Shaping a nanobody against a Sulfobacillus response regulator domain

The surface this nanobody covers is a patch of helices and neighbouring loops, mixing hydrophobic and acidic side chains, on a response regulatory domain-containing protein from Sulfobacillus thermosulfidooxidans. All structures and outcomes here are computed, and none is measured in an assay.

Target sequence: MAIPGLVLIAEPQLMLHDLWASQLNALGLAWELVDPVKTLTNSQISEAQWLLLDASFGLEQVPAWLRAYPSLHVIVMSWDKEIQDFLPSHDRLSFLNKSSLKNRAALTQIFSHTTTSSL

Starting nanobody: EVQLVESGGGLVQAGGFLRLSCELRGSTFDSYYDAWFRQAPGKEREFVAGMGSGGTPAEFVKGRFTISRDNAKSTVYLQMSSLKPEDTAIYFCARLGFFRLGGQYTYKIYWGRGTQVTVSS

The predicted pose of the binder on its target:
């Protein structure tokens, strides 16, 4: 069962960790930093509502996660907007250009959009 | 020195089928995500199908088109069936390669030059 509002954050740039924490705290969201390659477990994913996944960690697991965890929303993030072109349309899959990570309104929209769930 | 070479395009009648191939040379990646895109005249390039290196399912594949891979030949395929004139486009393969550089996770996008598919009515 997912913990309401839990965001798993896979962010490879250590200097951005405090900024993510600040933004998600301001939005009232619980969060946990994870390493999707080394330490992330199925139990952690099953407890989360969102996964913020930097594209540098790879995209190959995303379809399987969306299929296995129907409450999970995946937000693929990158500084490179072209990454978005590799993503299919999916109700629970979104893209975030990291140039927007200081933009509270953009983040509010992303998390509001993904909480408006549909099958 | 990484190169993607598409082949298998051509002229085909509606209702027909084609298999496009993309050979990737010179790649040394920890993992990768291969995809097919297409671009019709006057349209933006669009995603068609994708497949990850770790055996990721091809759930992004459109119903008439199937992506597959032969690792021994370093080749990705797009099997196209029930072709329609609306499928007429240049088809591009691409690889999103993931690797480590100095211990940091990174990636690079590689594009092929494209192969023309023309579907006549």
């Amino acid at each position: 069962m997912a913990i309401p509002g839990l965001v798993l954050i896979a962010e490879p740039q250590l200097m951005l960790h405090d900024l993510w924490a600040s933004q998600l705290n301001a939005l009232g969201l619980a969060w946990e930093l994870v390493d999707p390659v080394k330490t992330l477990t199925n139990s952690q994913i099953s407890e989360a509502q969102w996964l913020l996944l930097d594209a540098s960690f790879g995209l190959e697991q995303v379809p399987a996660w969306l299929r296995a965890y129907p409450s999970l929303h995946v937000i693929v993030m990158s500084w490179d907007k072209e990454i978005q072109d590799f993503l299919p349309s999916h109700d629970r899959l979104s893209f975030l250009n990291k140039s927007s990570l200081k933009n509270r309104a953009a983040l509010t929209q992303i998390f509001s959009h993904t909480t408006t769930s549909s099958l | 020195e990484v190169q993607l070479v598409e082949s298998g395009g051509g002229l085909v009648q509606a209702g027909g089928f084609l298999r496009l191939s993309c050979e990737l040379r010179g790649s040394t990646f920890d993992s990768y995500y291969d995809a097919w895109f297409r671009q019709a005249p006057g349209k933006e390039r669009e995603f068609v199908a994708g497949m990850g290196s770790g055996g990721t399912p091809a759930e992004f594949v459109k119903g008439r088109f199937t992506i597959s891979r032969d690792n021994a030949k370093s080749t990705v395929y797009l099997q196209m069936s029930s072709l329609k004139p609306e499928d007429t486009a240049i088809y591009f393969c691409a690889r999103l390669g993931f690797f480590r550089l100095g211990g940091q996770y990174t990636y690079k996008i590689y594009w092929g030059r494209g192969t023309q598919v023309t579907v006549s009515s």

Numbering is sequential along each chain and follows no antibody scheme. Substitutions are always in the nanobody, and target residues are marked as such. Each trial is compared with the incumbent, the best design so far.

Problem 1. Tyr33 in CDR1 rests against target Phe86, while Ala58 in CDR2 makes no lasting contact. Should arginine in place of Tyr33 and leucine in place of Ala58 go into affinity maturation?

Solution. Yes; predicted binding improves, and this becomes the incumbent. Arg33 hydrogen-bonds to the backbone of target Leu59, and Leu58 grazes target Pro88. Either could be responsible.

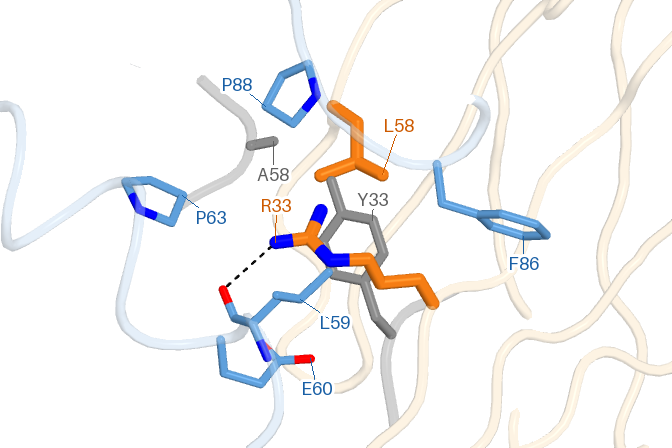
Arginine at 33 and leucine at 58 near target Leu59, Phe86 and Pro88, with old side chains gray, new ones orange and target residues blue. Each close-up shows one of several predicted models, with close polar atoms joined by dashes; the discussion ignores those that don't recur across predictions.

Problem 2. Neither Thr56 in CDR2 nor Gln104 in CDR3 steadily touches the target. What do tyrosine in place of Thr56 and arginine in place of Gln104 do to the interaction?

Solution. They loosen it in the model and are dropped. Tyr56 meets target Glu60 and Pro63, while Arg104 finds no partner. These contacts do not explain the loss.

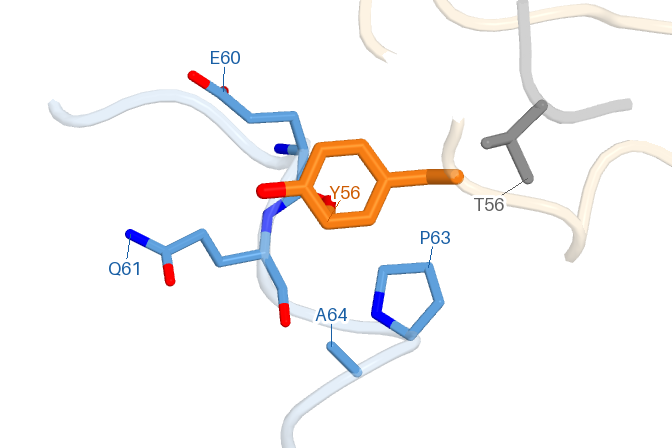
Tyrosine at 56 near target Glu60, Gln61, Pro63 and Ala64.

Problem 3. Pro57, like Thr56, has no lasting target contact. Would tyrosine in place of Thr56 with threonine in place of Pro57 be preferred over the incumbent?

Solution. No; neither design is predicted to bind better, so the incumbent stays. Tyr56 only brushes target Glu60 and Arg67, and Thr57 makes no contact. The previous loss may therefore owe something to Arg104.

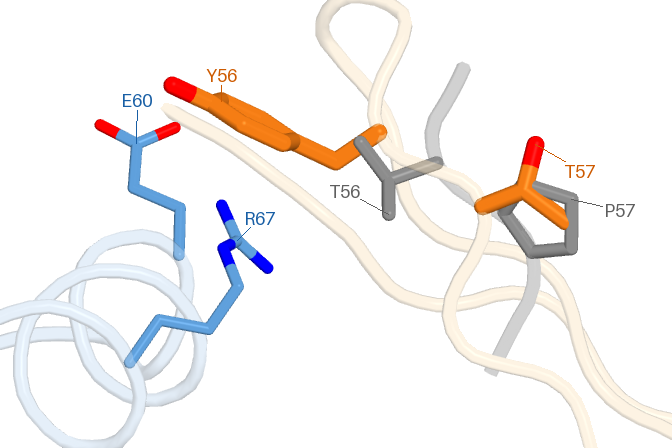
Tyrosine at 56 and threonine at 57 with target Glu60 and Arg67.

Problem 4. Leu96 in CDR3 lies against target Ile83 and Phe86; Gln104 has no partner. Up, down or flat: where does binding go with serine in place of Leu96 and tyrosine in place of Gln104?

Solution. Sharply down in the prediction, and both are discarded. The model cannot place this nanobody reliably. A small polar serine plausibly leaves the hydrophobic patch uncovered, though Tyr104 may contribute.

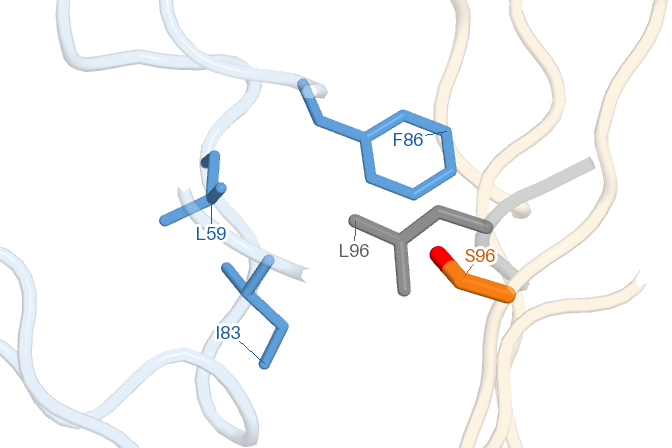
Serine at 96 with target Leu59, Ile83 and Phe86.

Problem 5. Arg33 contacts target Leu59, and Thr106 in CDR3 skims target Ser56. Would tyrosine in place of Arg33 and glycine in place of Thr106 be a step backward?

Solution. No, a large predicted step forward, giving a new incumbent. Tyr33 lies against target Glu60, Pro63 and Phe86 and hydrogen-bonds to the Phe86 backbone. Nanobody Phe47 gains target Phe86 and Pro88. Gly106 still skims target Ser56 and may let CDR3 settle differently, but the two effects are not separated.

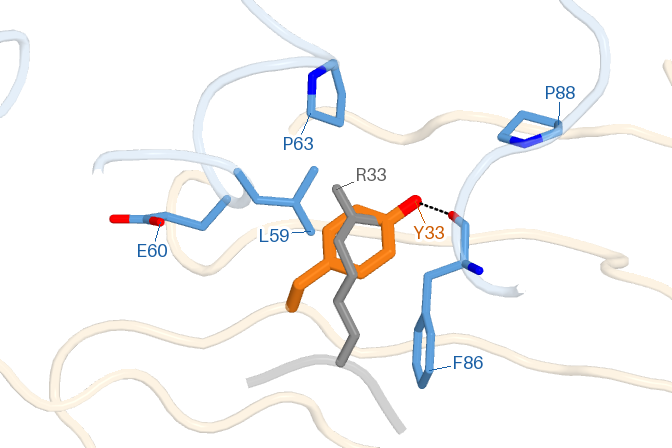
Tyrosine at 33 among target Leu59, Glu60, Pro63, Phe86 and Pro88.

Problem 6. Ser31 in CDR1 lightly touches target Glu60. Should arginine in place of Ser31 go into affinity maturation?

Solution. Yes; it boosts predicted binding and joins the incumbent. Arg31 forms a salt bridge with target Glu60, leans on target Val37 and hydrogen-bonds to the backbone of target Ser56. Its length and positive charge probably both help.

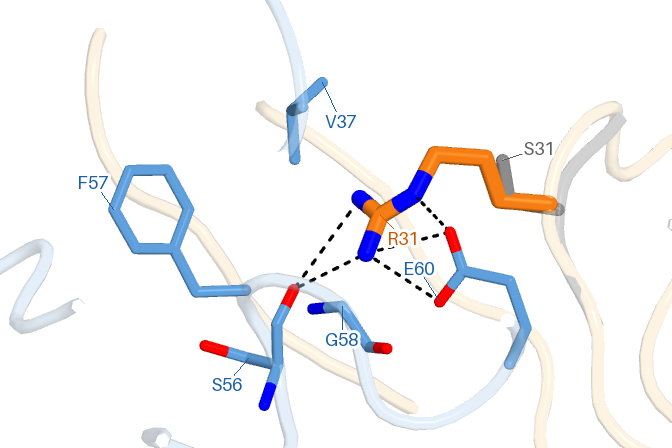
Arginine at 31 near target Val37, Ser56 and Glu60.

Problem 7. Thr56 now meets target Pro63, Ala64 and Arg67, and Arg100 in CDR3 sits near the like-charged target Lys38. What do serine in place of Thr56 and tyrosine in place of Arg100 do to the interaction?

Solution. Nothing notable; the modelled interaction holds, as does the incumbent. Ser56 keeps target Pro63 and Ala64, while Tyr100 has no steady contact. Relieving the repulsion may matter little, or may be offset by lost contacts.

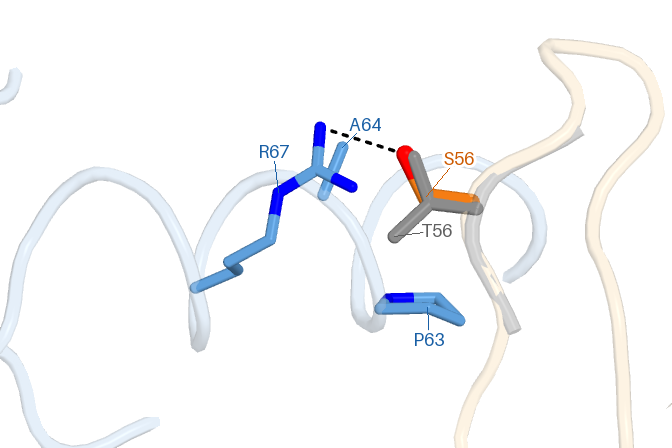
Serine at 56 beside target Pro63, Ala64 and Arg67.

Problem 8. Arg31 engages target Val37, Ser56 and Glu60, and Tyr32 grazes that glutamate. Would leucine in place of Arg31 with valine in place of Tyr32 be preferred?

Solution. No, the incumbent is predicted to bind far better and stays. Leu31 only brushes the target, Val32 loses touch, and Tyr33 gives up several contacts. Leucine cannot form the salt bridge, a likely part of the cost.

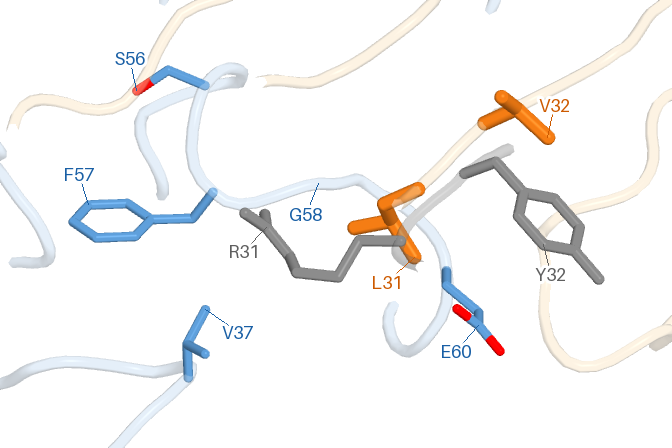
Leucine at 31 and valine at 32 near target Phe57, Gly58 and Glu60.

Problem 9. Tyr32 and CDR2's Ser53 both skim target Glu60. Is binding up, down or flat with tryptophan in place of Tyr32 and asparagine in place of Ser53?

Solution. Flat in the prediction, so neither is kept. Both new residues skim the same glutamate, suggesting room for these larger side chains but little to gain.

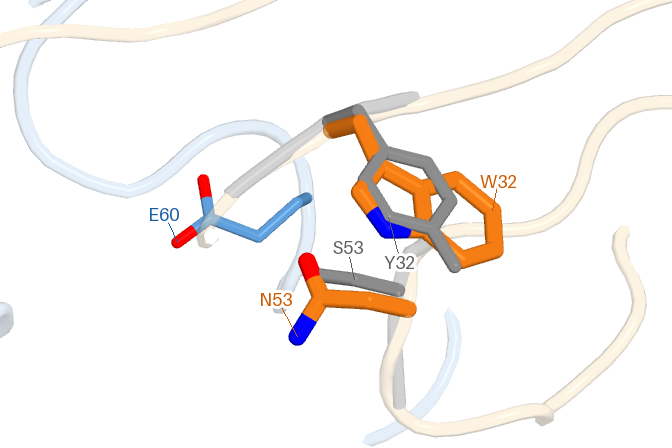
Tryptophan at 32 and asparagine at 53 beside target Glu60.

Problem 10. Tyr33 touches target Glu60, Pro63 and Phe86. Would arginine in place of Tyr33, on its own, be a step backward?

Solution. Yes, predicted binding worsens greatly, and tyrosine stays. Arg33 retains only contact with target Phe86, and Arg31 loses several contacts. The ring appears to fit better and to steady its neighbour. This hints that Leu58 drove the first trial's gain, although the surrounding residues differed then.

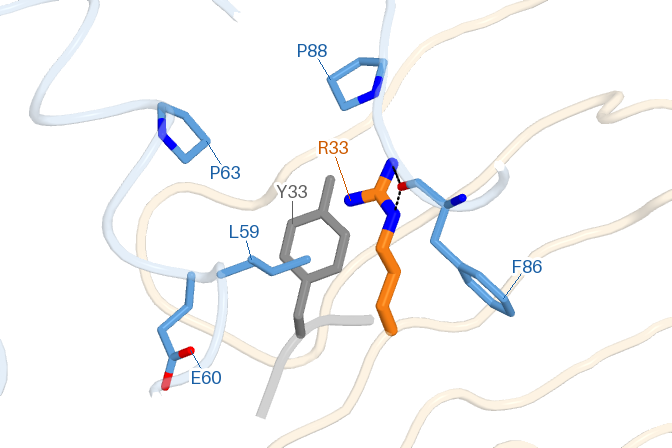
Arginine at 33 among target Leu59, Glu60, Pro63 and Phe86.

Problem 11. Arg31 pairs with target Glu60, and Pro57 now brushes target Pro63 and Arg67. Should serine in place of Arg31 and alanine in place of Pro57 go into affinity maturation?

Solution. No; they undermine predicted binding. Ser31 hydrogen-bonds to target Glu60 but misses target Val37 and Ser56, while Ala57 keeps proline's light contacts. Arg100 takes up a salt bridge to the glutamate, apparently without making up for Arg31.

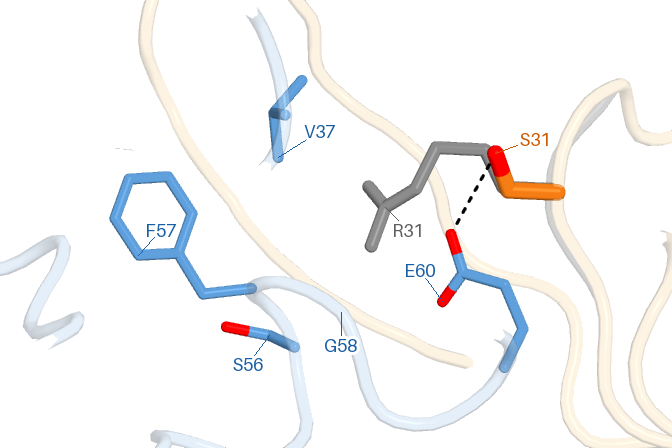
Serine at 31 with target Val37, Ser56 and Glu60.

Problem 12. Tyr107 in CDR3 lies against target Asp80 and Ile83 and hydrogen-bonds to the aspartate. What does histidine in place of Tyr107 do to the interaction?

Solution. It loosens the modelled interaction greatly and is rejected. His107 keeps the same contacts, so they do not explain the drop. Arg31 and Tyr33 both lose contacts, suggesting that the smaller, more polar ring shifts the whole fit.

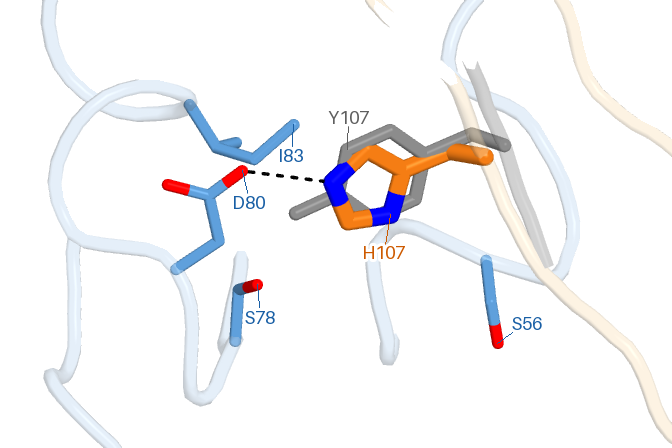
Histidine at 107 near target Asp80 and Ile83.

Problem 13. Would phenylalanine in place of Tyr107, the partner of target Asp80 and Ile83, be preferred over the incumbent?

Solution. No, the incumbent is predicted to bind better. Phe107 touches both residues but lacks the hydroxyl for the hydrogen bond. It costs less than histidine, so the ring's size and hydrophobicity probably matter alongside that bond.

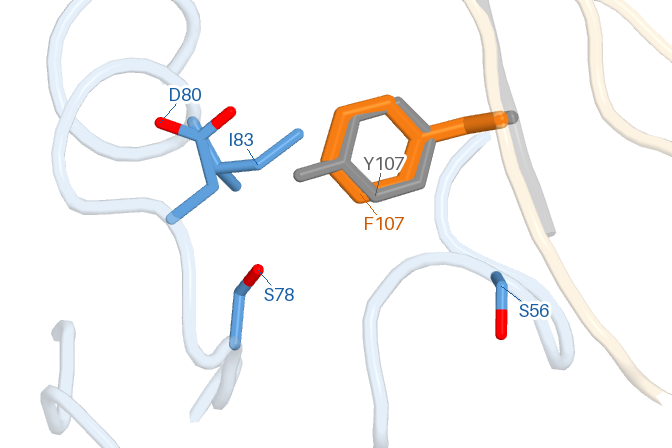
Phenylalanine at 107 near target Asp80 and Ile83.

Problem 14. Arg31 spans target Val37, Ser56 and Glu60. Is binding up, down or flat with asparagine in place of Arg31?

Solution. Down in the prediction, so arginine remains. Short, neutral Asn31 merely grazes target Glu60. Arg100 picks up the bonds to target Ser56 and Glu60, but they seem more useful coming from position 31.

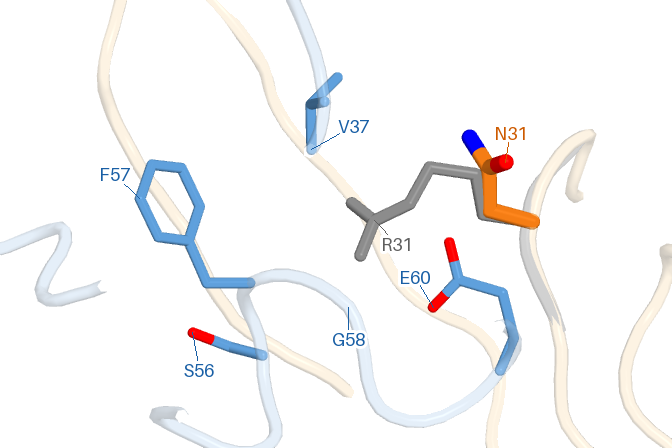
Asparagine at 31 with target Val37, Ser56 and Glu60.

Problem 15. Ser53 lightly touches target Glu60. Would valine in place of Ser53 be a step backward?

Solution. Yes, predicted binding worsens, and serine is retained. Val53 makes the same light contact, while contacts in CDR1 and CDR3 rearrange. Since asparagine was tolerated in an earlier pair, a branched nonpolar group may suit this acidic neighbourhood poorly.

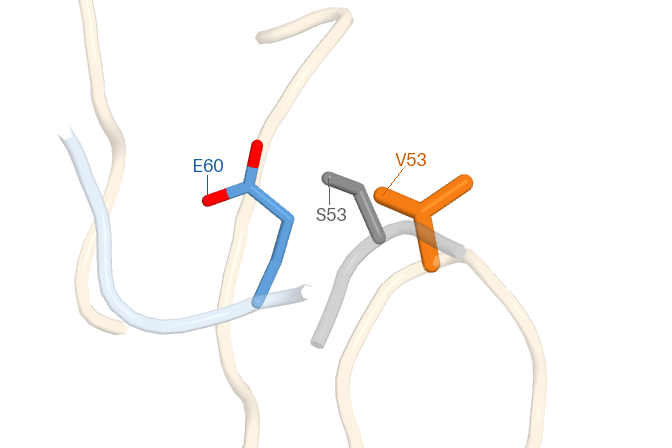
Valine at 53 beside target Glu60.

Problem 16. Tyr33 and Ala35 both rest against target Phe86. Should threonine in place of Tyr33 and glycine in place of Ala35 go into affinity maturation?

Solution. No; they severely undermine predicted binding. Thr33 only skims target Leu59, Glu60 and Phe86, and Gly35 loses contact. Shrinking both probably opens a gap around the target's phenylalanine.

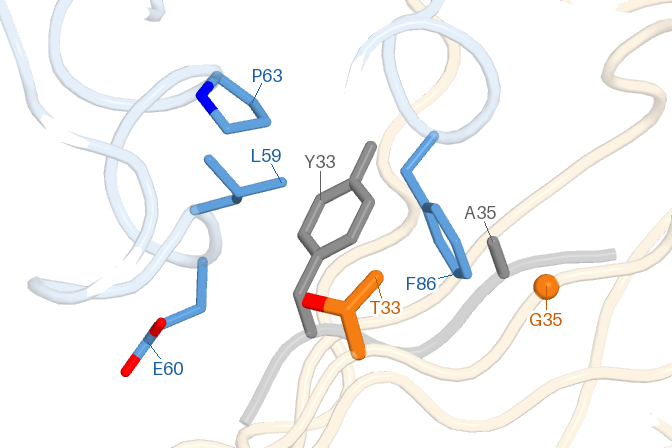
Threonine at 33 and glycine at 35 near target Leu59, Glu60 and Phe86.

Problem 17. Pro57 grazes target Pro63 and Arg67, while Tyr107 hydrogen-bonds to target Asp80. What do asparagine in place of Pro57 and leucine in place of Tyr107 do to the interaction?

Solution. They loosen it greatly in the model and are dropped. Asn57 keeps the light contacts. Leu107 touches target Ala55, Ser56 and Ile83 but leaves Asp80. Given the single substitutions at 107, losing tyrosine is the likelier cause.

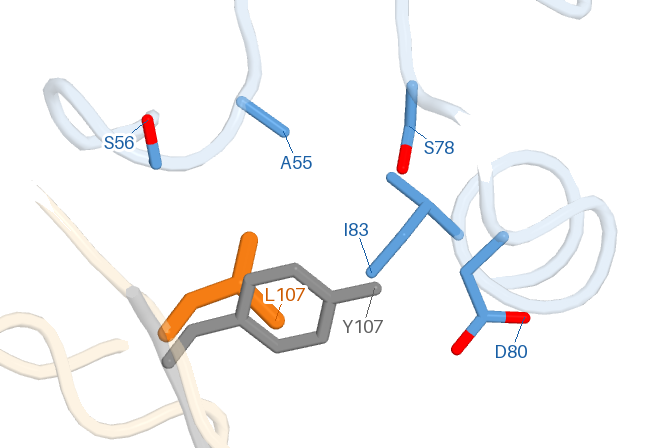
Leucine at 107 near target Ala55, Ser56, Asp80 and Ile83.

Problem 18. Arg100 is near target Lys38, and Tyr105 in CDR3 lies against target Pro12, Val37 and Phe57. Would aspartate in place of Arg100 with phenylalanine in place of Tyr105 be preferred?

Solution. No, the incumbent is predicted to bind far better and stays. Asp100 never steadily pairs with the lysine. Phe105 adds target Pro36 and Ser56, but Arg31 and Tyr33 lose contacts. Negative charge near a largely acidic surface may hurt, though neither substitution is isolated.

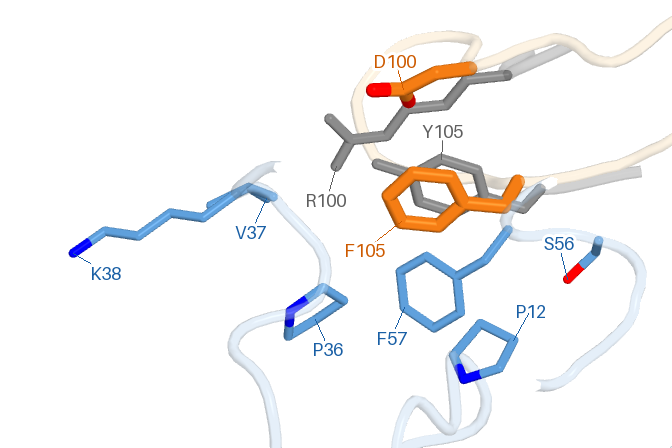
Aspartate at 100 and phenylalanine at 105 with target Pro12, Val37, Lys38 and Phe57.

Problem 19. Tyr105 covers target Pro12, Val37 and Phe57. Is binding up, down or flat with leucine in place of Tyr105?

Solution. Down in the prediction, so tyrosine stays. Leu105 touches target Ser56 and Phe57 but loses Pro12 and Val37, probably because it is too short to span the patch.

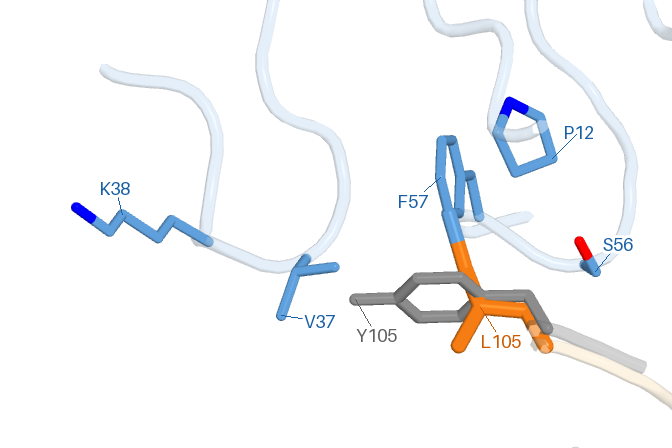
Leucine at 105 with target Pro12, Val37, Ser56 and Phe57.

The best design is the incumbent from trial 6, with arginine in place of Ser31, leucine in place of Ala58 and glycine in place of Thr106. It is predicted to bind far better than the start, with a confidently modelled interface.

Final nanobody: EVQLVESGGGLVQAGGFLRLSCELRGSTFDRYYDAWFRQAPGKEREFVAGMGSGGTPLEFVKGRFTISRDNAKSTVYLQMSSLKPEDTAIYFCARLGFFRLGGQYGYKIYWGRGTQVTVSS

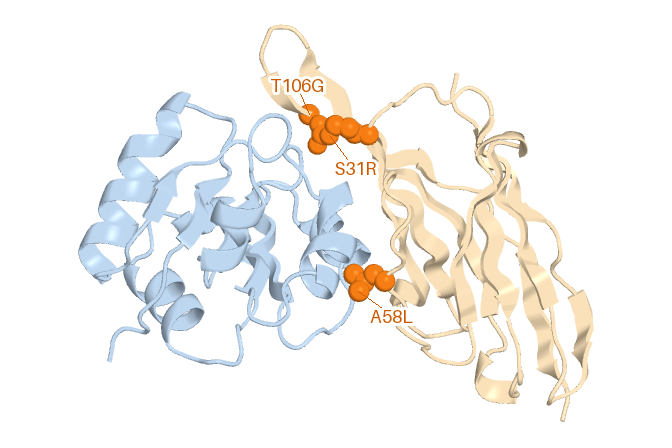
The final complex, with the target pale blue, the nanobody pale orange and side chains that differ from the start as orange spheres.

The predictions favor a hydrophobic enclosure for target Phe86, built from nanobody Tyr33, Ala35, Ala94, Leu96 and Ile109 with framework Phe37, Phe47 and Trp111, though several of these go untested. Around it they favor a long, positive arginine at 31 for target Glu60, tyrosine at 107 for target Asp80 and Ile83, and tyrosine at 105 across target Pro12, Val37 and Phe57. Leu58, against target Pro63 and Pro88, and Gly106 both come from successful pairs, with their own contributions unproven.

The predictions disfavor shorter, neutral residues at 31, arginine at 33 in this setting, valine at 53 and every tested replacement of Tyr105 or Tyr107. Pairs that shrink side chains around target Phe86 or put an acid at 100 also fare badly. Positions 32, 56 and 57 tolerate some substitutions but show no predicted gain.